Scientist: How does a binder hold a surface that is greasy and positively charged at once? The target is a glycosyltransferase from Lactiplantibacillus plantarum, possibly only one domain of it. The site mixes oily side chains with several lysines, so a binder needs flat, water-shy groups for the first and negative charge for the second, each in the right place.
Target: MVEDYSGLMSIYSKESPDLLRNAFDSILAQTILPKEFVCVLDGPIGLKLTEVVKWFKSECINRNIKIVFVKNPVNCGLGISLAEGLRACSYEYIGRFDSDDLNNPERMEVMLNYMLDCKINLNAVRTK
The first parent is an antibody Fv, a VH and a VL, numbered straight along each chain rather than by an antibody scheme.
Parent: VH: EVQLVESGGGLVQPKGSLKLSCATSGFTFSDYTMHWVRQAPGKDLEWVARILSKTGDYATYYAASVKDRITISRDDSQSMLYLEMNSLRSEDTAMYYCVRSSDDTASGGMGFWGQGTTLTVSS VL: EIQMTQTTSSLSASLGDRVTISCRASQDVGFFLNWYQQQPDGAVKLLIYYSDVLQSGVPSRFSGSGSGTDYSLTITNLEQEDIATYFCQQDYSDPWTFGGGTKLEIK

Predicted structure:
């Protein structure tokens, strides 16, 4: 049994639109999709990145992935942005995705199964 | 099933004070950002203030028009939202709506609205 | 602050018609633009958020479109209960602001 999870990503103005699109495509190709996805917009991101994000919003809705945006008025940096995004996540398990990285289709399935099978199965251990 | 019921409106003299209340039910109150929105007779809707959930450390935000005269607060143990208003002016005459965000901390619109309570400021 | 303009203050249409209500922001709001319906009795509900996402429980004859500074709400197959005032609202930047509203009447 694989648990539901929240996806989390921070995006700022200097991200490459093409790399962001590829990162989003790899998230949508996961064998276990997130139940929700939190995008932190760390300062204004401009038109090109906004178009990519709007496309991802539409794809999430089509797949019944709850999409949530956290907007910072100015760039605060990756650490602060991820901390703010984490507060918006509803699920115990968090899949962090970088805006310029490609994800193996089985990444989340493998990671969630490891957490359940090994020491990191926190929900089962906590109730015992 | 989500219910928001405002109370405490009425007639107040200029420079007076009033505290509005909103009793909520049908959801886990502590998880959600809450707002007050007002509408003067025949006028536009005006966002007044919001207060974040427990995870947002109850941070507050106010419209410039009401800054320093109005305090938004909440009591999570009683599922109550409040708006305390001081130094009231005639332009504060409006219907006041208690509003919940659609999502627990993020944008996504103001999804649930109460029926409103009327405040009238007259000399 | 960001000003929201609905240049049409009232609009008349017949049952079954298609109408479009426009909203313009004084600056780019991305897709952080919402639409609300206010009934004649004052009851308000959210119709559309993130510019084009339909709120749960809202009929599919409502739709939103637009980007940047220019947005629209479209209602198809108008029904009697659609008599209301429609407001756009931006939540891109504080303070959050509403448009002036467009009153829809059915003749």
């Amino acid at each position: 049994m694989v648990e539901d999870y929240s996806g989390l990503m921070s995006i700022y103005s200097k991200e490459s639109p093409d790399l962001l699109r590829n990162a989003f495509d790899s998230i949508l190709a996961q064998t276990i999709l997130p139940k929700e996805f939190v995008c932190v917009l760390d300062g204004p991101i401009g038109l090109k990145l906004t178009e990519v994000v709007k496309w991802f919003k539409s794809e999430c809705i089509n797949r019944n992935i709850k999409i949530v945006f956290v907007k910072n008025p100015v760039n605060c940096g990756l650490g602060i942005s991820l901390a703010e995004g984490l507060r918006a996540c509803s699920y115990e398990y968090i899949g962090r995705f970088d805006s310029d990285d490609l994800n193996n289709p089985e990444r989340m399935e493998v990671m969630l199964n490891y957490m359940l099978d090994c020491k990191i199965n926190l929900n089962a251990v906590r109730t015992k | 099933e989500v219910q928001l019921v405002e109370s405490g409106g009425g007639l107040v003299q200029p420079k007076g004070s009033l505290k509005l209340s909103c009793a909520t039910s049908g959801f886990t109150f502590s998880d959600y950002t809450m707002h007050w929105v007002r509408q003067a007779p025949g006028k536009d809707l005006e966002w007044v203030a919001r207060i974040l959930s427990k995870t947002g450390d109850y941070a507050t935000y106010y419209a410039a028009s009401v800054k320093d005269r109005i305090t938004i607060s909440r009591d999570d143990s009683q599922s109550m939202l409040y708006l305390e208003m001081n130094s009231l002016r005639s332009e504060d005459t409006a219907m006041y709506y208690c509003v919940r965000s659609s999502d627990d901390t993020a944008s996504g619109g103001m999804g649930f609205w109460g029926q409103g309570t009327t405040l009238t400021v007259s000399s | 602050e960001i000003q929201m303009t609905q240049t049409t203050s009232s609009l008349s249409a017949s049952l079954g018609d298609r109408v479009t209500i426009s909203c313009r922001a004084s600056q780019d709001v991305g897709f952080f633009l919402n639409w609300y319906q206010q009934q004649p009795d004052g009851a308000v509900k959210l119709l559309i958020y993130y510019s084009d996402v339909l709120q749960s429980g809202v009929p599919s004859r409502f739709s939103g479109s637009g980007s940047g500074t220019d947005y629209s709400l479209t209602i198809t197959n108008l029904e009697q209960e659609d008599i209301a005032t429609y407001f756009c609202q931006q939540d891109y930047s504080d303070p959050w602001t509403f448009g002036g509203g467009t009153k829809l009447e059915i003749k």

Colleague: Every structure and every verdict here is computed; no experiment stands behind any of it. In the modelled parent, VL does most of the work. F31 and F32 in CDR-L1 lie on the oily patch, F31 reaching target V53 and F69, and F32 reaching L41 and F69. In CDR-L2, Y50 covers K57 and F69, D52 forms a salt bridge with K57, and V53 sits against I61. VH adds CDR-H3, where A106 meets V68 and S107 hydrogen-bonds to K71.

Scientist: The first step combines three VL substitutions: D28E and F32E in CDR-L1, and V53I in CDR-L2. Would they tighten or loosen the grip on the target?

Colleague: Loosen it, by a large margin, in the prediction. F32 packs on target L41, F69 and K71, while D28 only grazes L47 and V53 rests on I61. With the three changes, the model finds no placement it can trust, so the new contacts can't be read. My inference is that F32E matters, because it puts a charge where an aromatic ring was covering oily residues. D28E and V53I are milder changes, but nothing here separates the three.

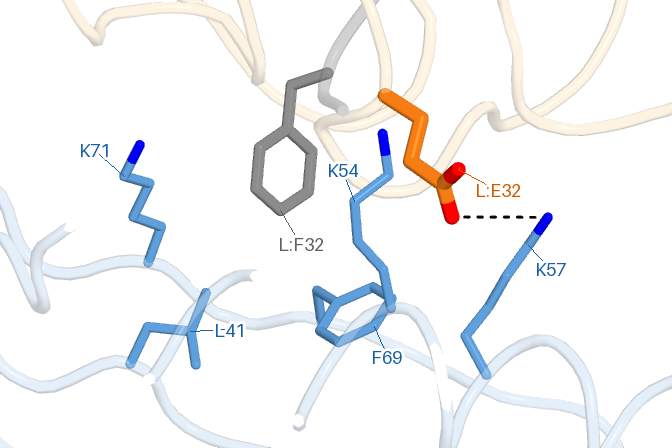
Close-up of VL F32E, with the old side chain in gray, the new one in orange and target residues L41, K54, K57, F69 and K71 in blue. Here and below, any dashes link polar atoms that lie close in one sampled model; the text follows the consensus of the predictions, so the two can differ.

Scientist: The parent stays, then. Next is F32E again, now with Y92P in CDR-L3, both in VL. Keep or toss, binding-wise?

Colleague: Toss; predicted binding worsens greatly. Y92 has only light contact with target P44 and K71, so F32 has more to lose. The modelled pose again becomes unreliable. F32E is the substitution shared with the previous step, which fits the idea that a charged side chain suits this oily spot poorly. Y92P could still contribute.

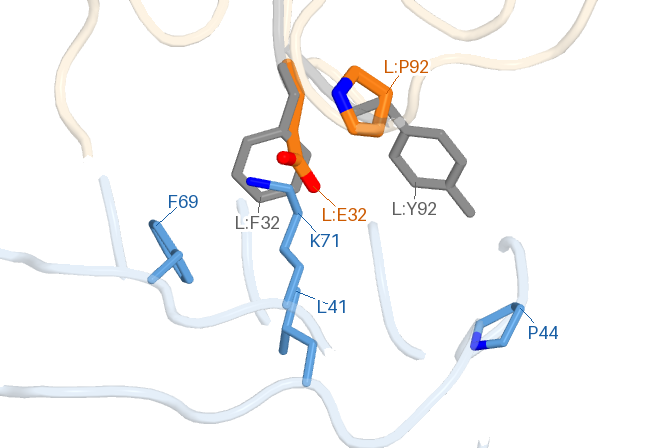
Close-up of VL F32E and Y92P laid onto the earlier pose, with target residues L41, P44, F69 and K71.

Scientist: With the same parent, take D57E in VH CDR-H2, plus D52Y in CDR-L2 and Y92E in CDR-L3 of VL. Does the set help or hurt?

Colleague: It hurts, and the predicted loss is large. VL D52 is the residue with a clear job, its salt bridge to target K57. Tyrosine has no negative charge to offer that lysine, which is a likely part of the trouble. VH D57 only brushes target R87, and VL Y92 is still a light contact near K71. No dependable pose comes out, so the three can't be ranked against each other.

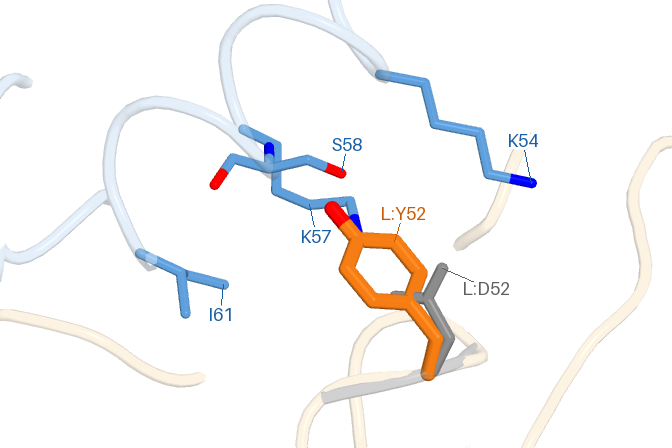
Close-up of VL D52Y laid onto the earlier pose, with target residues K54, K57, S58 and I61.

Scientist: The parent is still the original. Now three in VL: G30E in CDR-L1, with Y50W and S51T in CDR-L2. Is binding to the target lower or higher?

Colleague: Lower, and far lower, as modelled. Y50 packs on target K57 and F69, and its backbone hydrogen-bonds to K57. G30 and S51 have only slight contact, with T50 and K54 respectively. Tryptophan is aromatic too, but bulkier, so it may not fit where tyrosine does. That is a guess, since the model can't place this variant with confidence and G30E and S51T change alongside it.

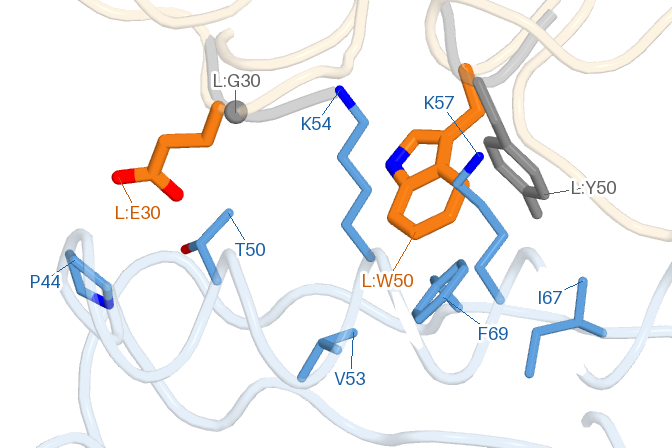
Close-up of VL Y50W and G30E laid onto the earlier pose, with target residues P44, T50, V53, K54, K57, I67 and F69.

Scientist: Two neighbours in VL CDR-L1 come next, V29I and G30P. Do they hurt or help the binder's binding to the target?

Colleague: They help; the prediction is better, and this pair becomes the new parent. The direct contacts say little about why. Residue 29 has no steady target contact before or after, and residue 30 touches T50 only lightly either way. What does appear is elsewhere: VL D91 in CDR-L3 now makes a salt bridge with target K71. Opposite charges pairing there could account for some of the gain, but which substitution brings it about is not shown.

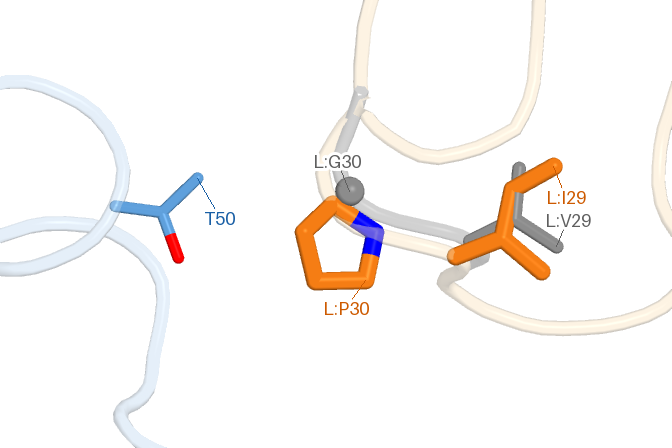
Close-up of VL G30P and V29I, with target residue T50.

Scientist: So I29 and P30 are carried forward. On that parent, VL takes F32V in CDR-L1 and Y50A and D52E in CDR-L2. Does this reduce binding to the target?

Colleague: Yes, it reduces it sharply in the prediction. In this parent, the Y50 side chain packs on target K57, I67 and F69, and also hydrogen-bonds to the backbone of I67 and F69. Alanine can do neither to the same extent. Valine is oily like phenylalanine but smaller and has no ring. Lost contact area is the likely theme, though D52E changes too, and the model offers no firm pose to check.

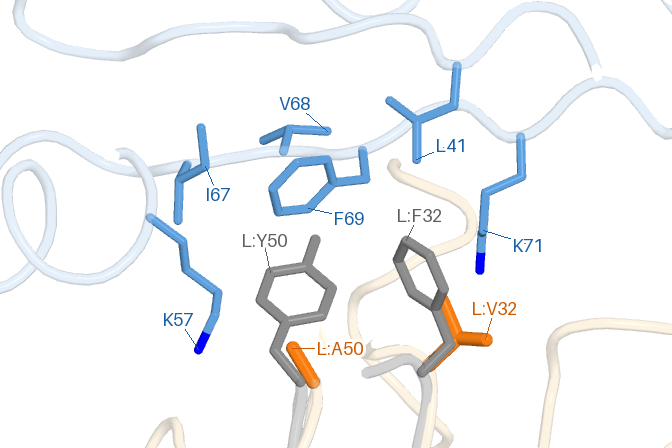
Close-up of VL Y50A and F32V laid onto the earlier pose, with target residues L41, K57, I67, V68, F69 and K71.

Scientist: The parent keeps I29 and P30. Now S107D in VH CDR-H3 with V53T in VL CDR-L2. Would the pair tighten or loosen the grip?

Colleague: Loosen it, with a large predicted drop. VH S107 lightly touches target V68 and F69; D107 lightly touches K71 instead, without an established salt bridge. VL V53 packs on I61, whereas T53 only skims I61 and K57. VL Y50 also loses its packing on I67. Those are weaker contacts, but an acid near a lysine ought to be welcome, so the contacts don't fully explain so large a fall.

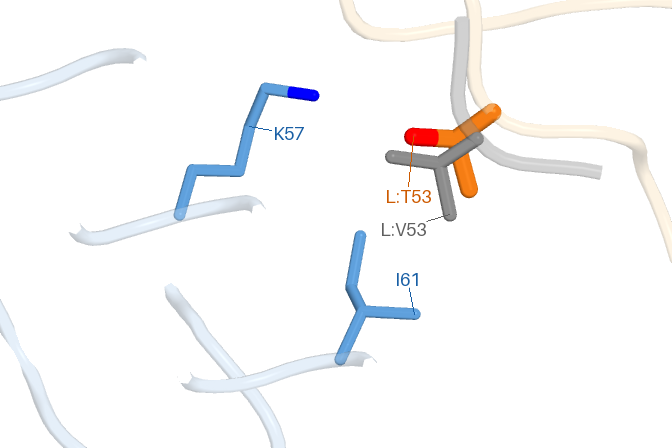
Close-up of VL V53T, with target residues K57 and I61.

Scientist: Back to the I29 and P30 parent, with two VL substitutions: F31K in CDR-L1 and Y50E in CDR-L2. Keep or toss?

Colleague: Toss; binding is predicted to be much worse. F31 covers target T50, V53, K54, K57 and F69, and Y50 holds K57, I67 and F69. Both aromatic rings go at once. Lysine at 31 also brings positive charge towards K54 and K57, which probably repels. Glutamate at 50 could in principle attract K57, but any such benefit doesn't rescue the pair, and no reliable pose emerges.

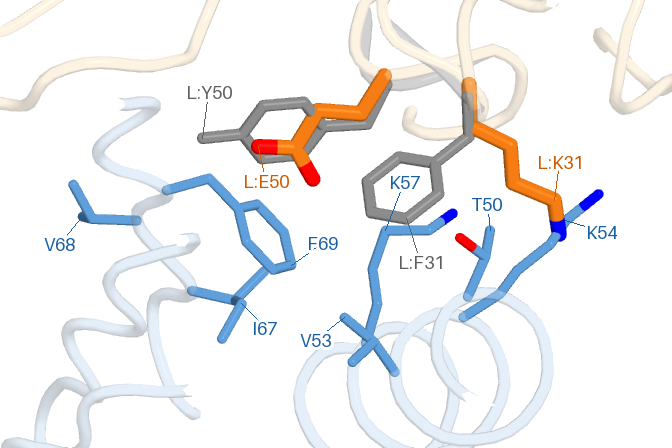
Close-up of VL F31K and Y50E laid onto the earlier pose, with target residues T50, V53, K54, K57, I67, V68 and F69.

Scientist: Same parent, and three substitutions: S107Y in VH CDR-H3, with F31G and Y50V in VL. Does that help or hurt?

Colleague: It hurts, again by a wide predicted margin. VH S107 is a light contact with target V68 and F69, so a tyrosine there might have found oily company. Meanwhile, VL gives up the same two rings as in the last step, this time without adding charge. Glycine has no side chain to cover V53 or F69, and valine is much smaller than tyrosine. Losing that coverage is the plausible reason, although S107Y is not cleared, and the model has no confident arrangement.

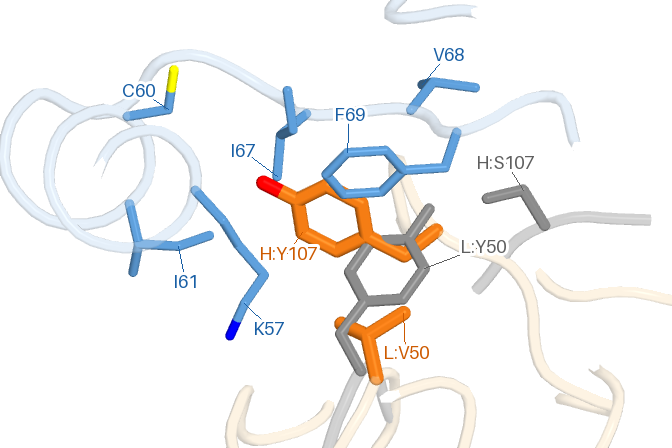
Close-up of VH S107Y and VL Y50V laid onto the earlier pose, with target residues K57, C60, I61, I67, V68 and F69.

Scientist: The parent is unchanged. Consider T55Y in CDR-H2 and T105P in CDR-H3 of VH, plus V53K in VL CDR-L2. Is binding higher or lower afterwards?

Colleague: Lower, a plain predicted loss rather than a huge one. The binder settles in a different pose. VH Y55, which replaces a threonine near target R87, packs on K48 and E51. P105 moves from T105's place on A88 to L41, I45 and T50. VL K53 gives up I61 and lightly touches K71. So VH gains contacts, yet the whole scores no better for it in the model. A lysine facing a lysine-rich surface is one likely cost, but the shift in pose blurs any single explanation.

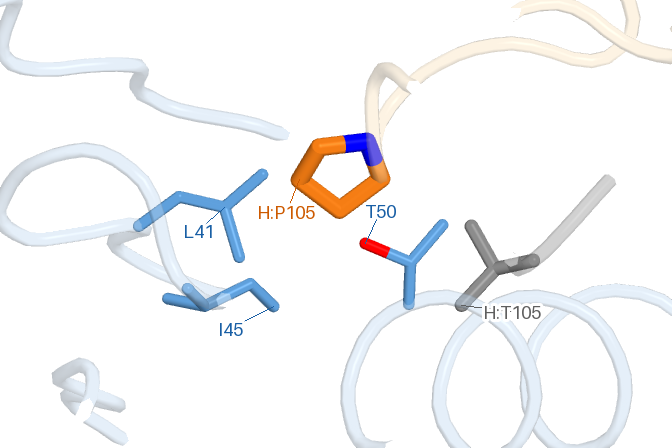
Close-up of VH T105P, with the old binder laid onto the new pose and target residues L41, I45 and T50.

Scientist: Still the I29 and P30 parent. S107D in VH and V53T in VL return, joined by S102R in VH CDR-H3. Do the three hurt or help?

Colleague: They help. Predicted binding is better, and this becomes the parent. VH D107 now forms a salt bridge with target K71, and VL T53 hydrogen-bonds to K57 while still packing on I61. VL D52 adds K54 to its salt bridge with K57, VH T105 packs on K66, and VL S67 in the framework hydrogen-bonds to E51. There are losses too: D91's salt bridge to K71, F31's packing on T50 and Y50's on I67. More opposite charges meeting is a fair inference for the gain.

Scientist: But S107D and V53T did badly without S102R.

Colleague: Yes, so S102R is what separates the two predictions. R102 itself has no steady target contact, and the contacts don't say how it makes the difference.

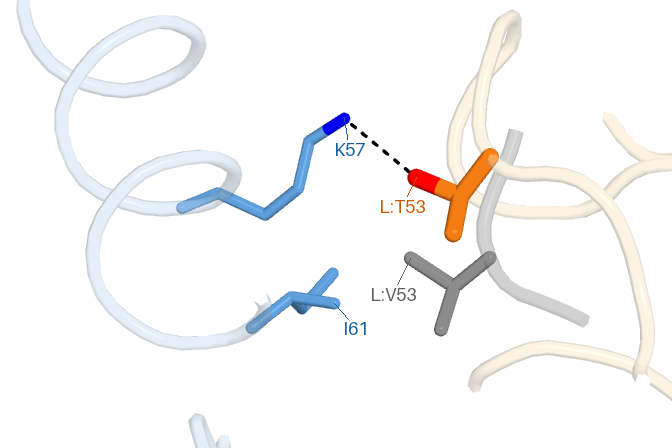
Close-up of VL V53T, with target residues K57 and I61.

Scientist: The parent now carries I29, P30 and T53 in VL, with R102 and D107 in VH. Next, all in VL: F31L, D52E and Y92F. Does this reduce binding?

Colleague: Yes, and the predicted reduction is large. F31 packs on target V53, K54 and F69, D52 bridges K54 and K57, and Y92 now packs on K71. Each replacement looks mild: leucine stays oily, glutamate stays negative, phenylalanine stays aromatic. Even so, the model loses its firm pose. Leucine's missing ring may matter at 31, but the three are not separated.

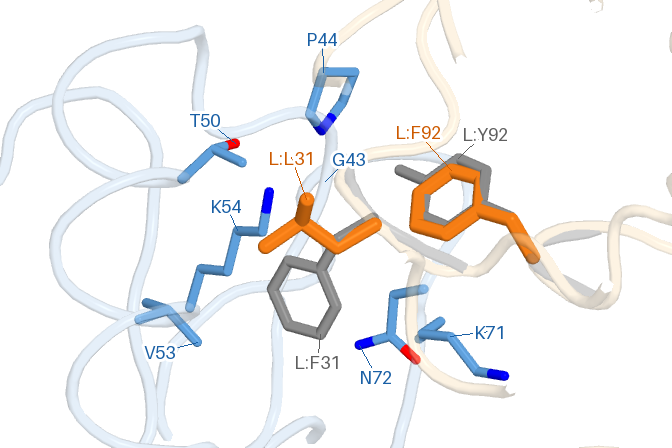
Close-up of VL F31L and Y92F laid onto the earlier pose, with target residues G43, P44, T50, V53, K54, K71 and N72.

Scientist: From the same parent, D104N in VH CDR-H3 and F31E in VL CDR-L1. Tighten or loosen?

Colleague: Loosen, heavily, according to the prediction. VH D104 makes a salt bridge with target K66, and asparagine is close in size but uncharged, so that attraction is probably lost. VL F31E trades a ring on V53 and F69 for an acid. K54 is nearby, yet that doesn't save the variant. Either change could be responsible, and the pose is too uncertain to tell.

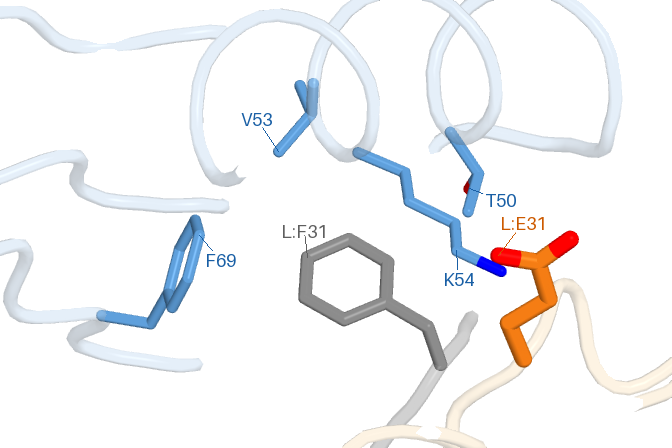
Close-up of VL F31E, with target residues T50, V53, K54 and F69.

Scientist: The parent holds. Now D104E in VH, with S51L and D52L in VL CDR-L2. Keep or toss?

Colleague: Toss; the model expects much weaker binding. VL D52 pairs with two target lysines, K54 and K57, and leucine has no charge to pair with either. That is the likeliest damage. S51 only grazes K54, and VH D104E keeps the negative charge facing K66, but with a longer side chain. Neither can be ruled out, as the predicted placement is unreliable.

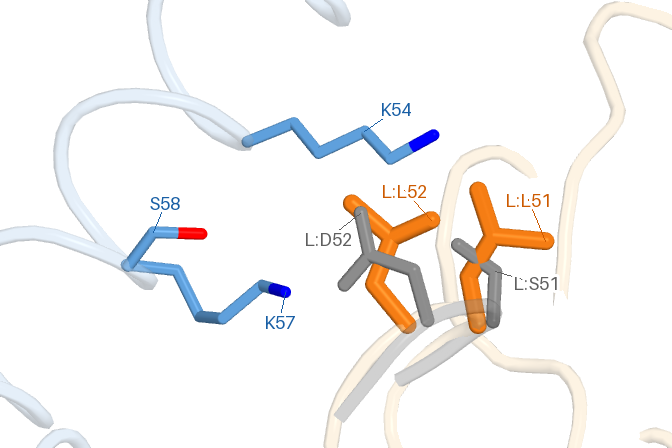
Close-up of VL D52L and S51L laid onto the earlier pose, with target residues K54, K57 and S58.

Scientist: Same parent, two in VL: F31Y in CDR-L1 and Y92R in CDR-L3. Help or hurt?

Colleague: Hurt, with another large predicted loss. Tyrosine keeps the ring at 31 and adds a polar hydroxyl, in a spot that packs on target V53, K54 and F69. At 92, a tyrosine lying on K71 gives way to arginine, and two positive charges should repel. I suspect Y92R more, but the pair is tested together and yields no trustworthy pose.

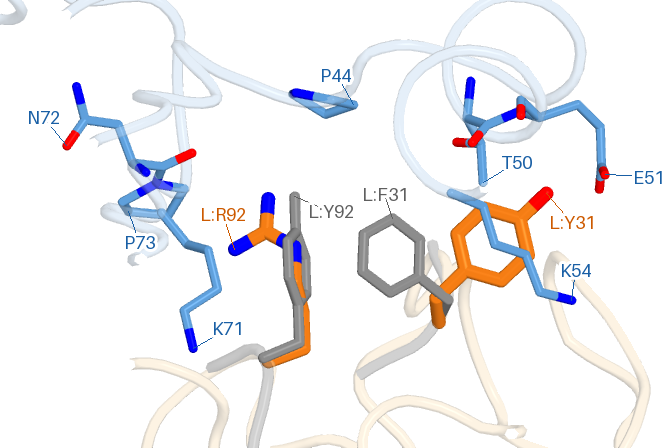
Close-up of VL F31Y and Y92R laid onto the earlier pose, with target residues P44, T50, E51, K54, K71, N72 and P73.

Scientist: The parent is unchanged. D104E in VH and D52L in VL again, but now with S51E in VL. Higher or lower?

Colleague: Lower, and far lower, in the prediction. This differs from the earlier trio only at VL 51, where glutamate stands in for leucine. An acid there, close to target K54, might be hoped to make up for the charge lost at 52. It doesn't, and the model again has no secure pose. The loss of D52's pairing with K54 and K57 remains the simplest inference, with D104E still a possible partner in it.

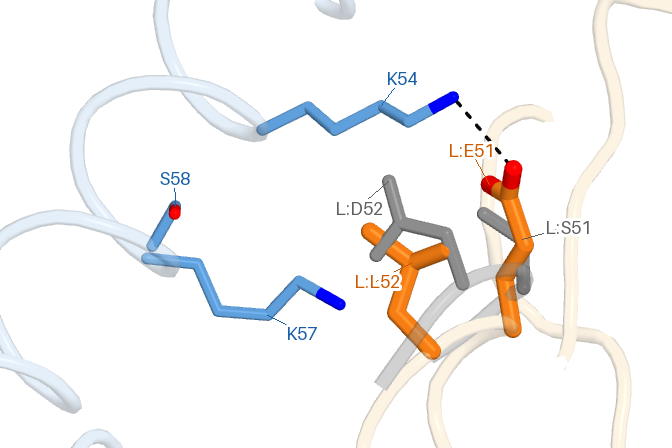
Close-up of VL D52L and S51E, with target residues K54, K57 and S58.

Scientist: That was the last step. Which design stands as best?

Colleague: The one with V29I, G30P and V53T in VL and S102R and S107D in VH. It is predicted to be far better than the starting Fv, with a confident modelled interface.
Best design: VH: EVQLVESGGGLVQPKGSLKLSCATSGFTFSDYTMHWVRQAPGKDLEWVARILSKTGDYATYYAASVKDRITISRDDSQSMLYLEMNSLRSEDTAMYYCVRSRDDTADGGMGFWGQGTTLTVSS VL: EIQMTQTTSSLSASLGDRVTISCRASQDIPFFLNWYQQQPDGAVKLLIYYSDTLQSGVPSRFSGSGSGTDYSLTITNLEQEDIATYFCQQDYSDPWTFGGGTKLEIK

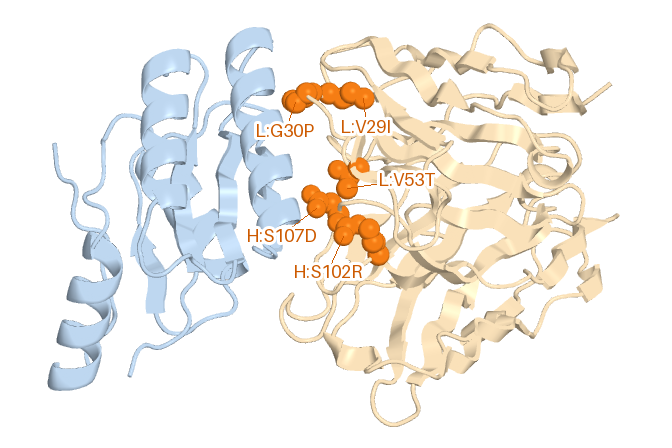
The whole final complex, with the target in pale blue, the binder in pale orange and the side chains that differ from the start as orange spheres.

Scientist: What does this target want from a binder, then?

Colleague: The predictions favor aromatic rings over the oily patch and acids opposite the lysines. In VL, F31 belongs on target V53 and F69, F32 on L41 and F69, and Y50 on K57 and F69. Every replacement tried at those three coincides with a large predicted loss, whether charged, smaller or, at 31 and 50, still aromatic. All came with other changes, so the caution is firm but the blame is shared.

Scientist: And the charges?

Colleague: Keep VL D52 for K54 and K57, and VH D104 for K66. Even glutamate fares badly at both, always in company. VH D107 suits K71, but is favored only alongside R102. VL 53 accepts threonine in that same setting, while lysine there goes with a worse prediction. VL Y92 is best left on K71, since proline, glutamate, phenylalanine and arginine all appear in failing sets. Avoid adding positive charge beside the lysines, or putting charge in place of the rings. And P30 with I29 is a reminder that a helpful pair need not gain any direct contact of its own.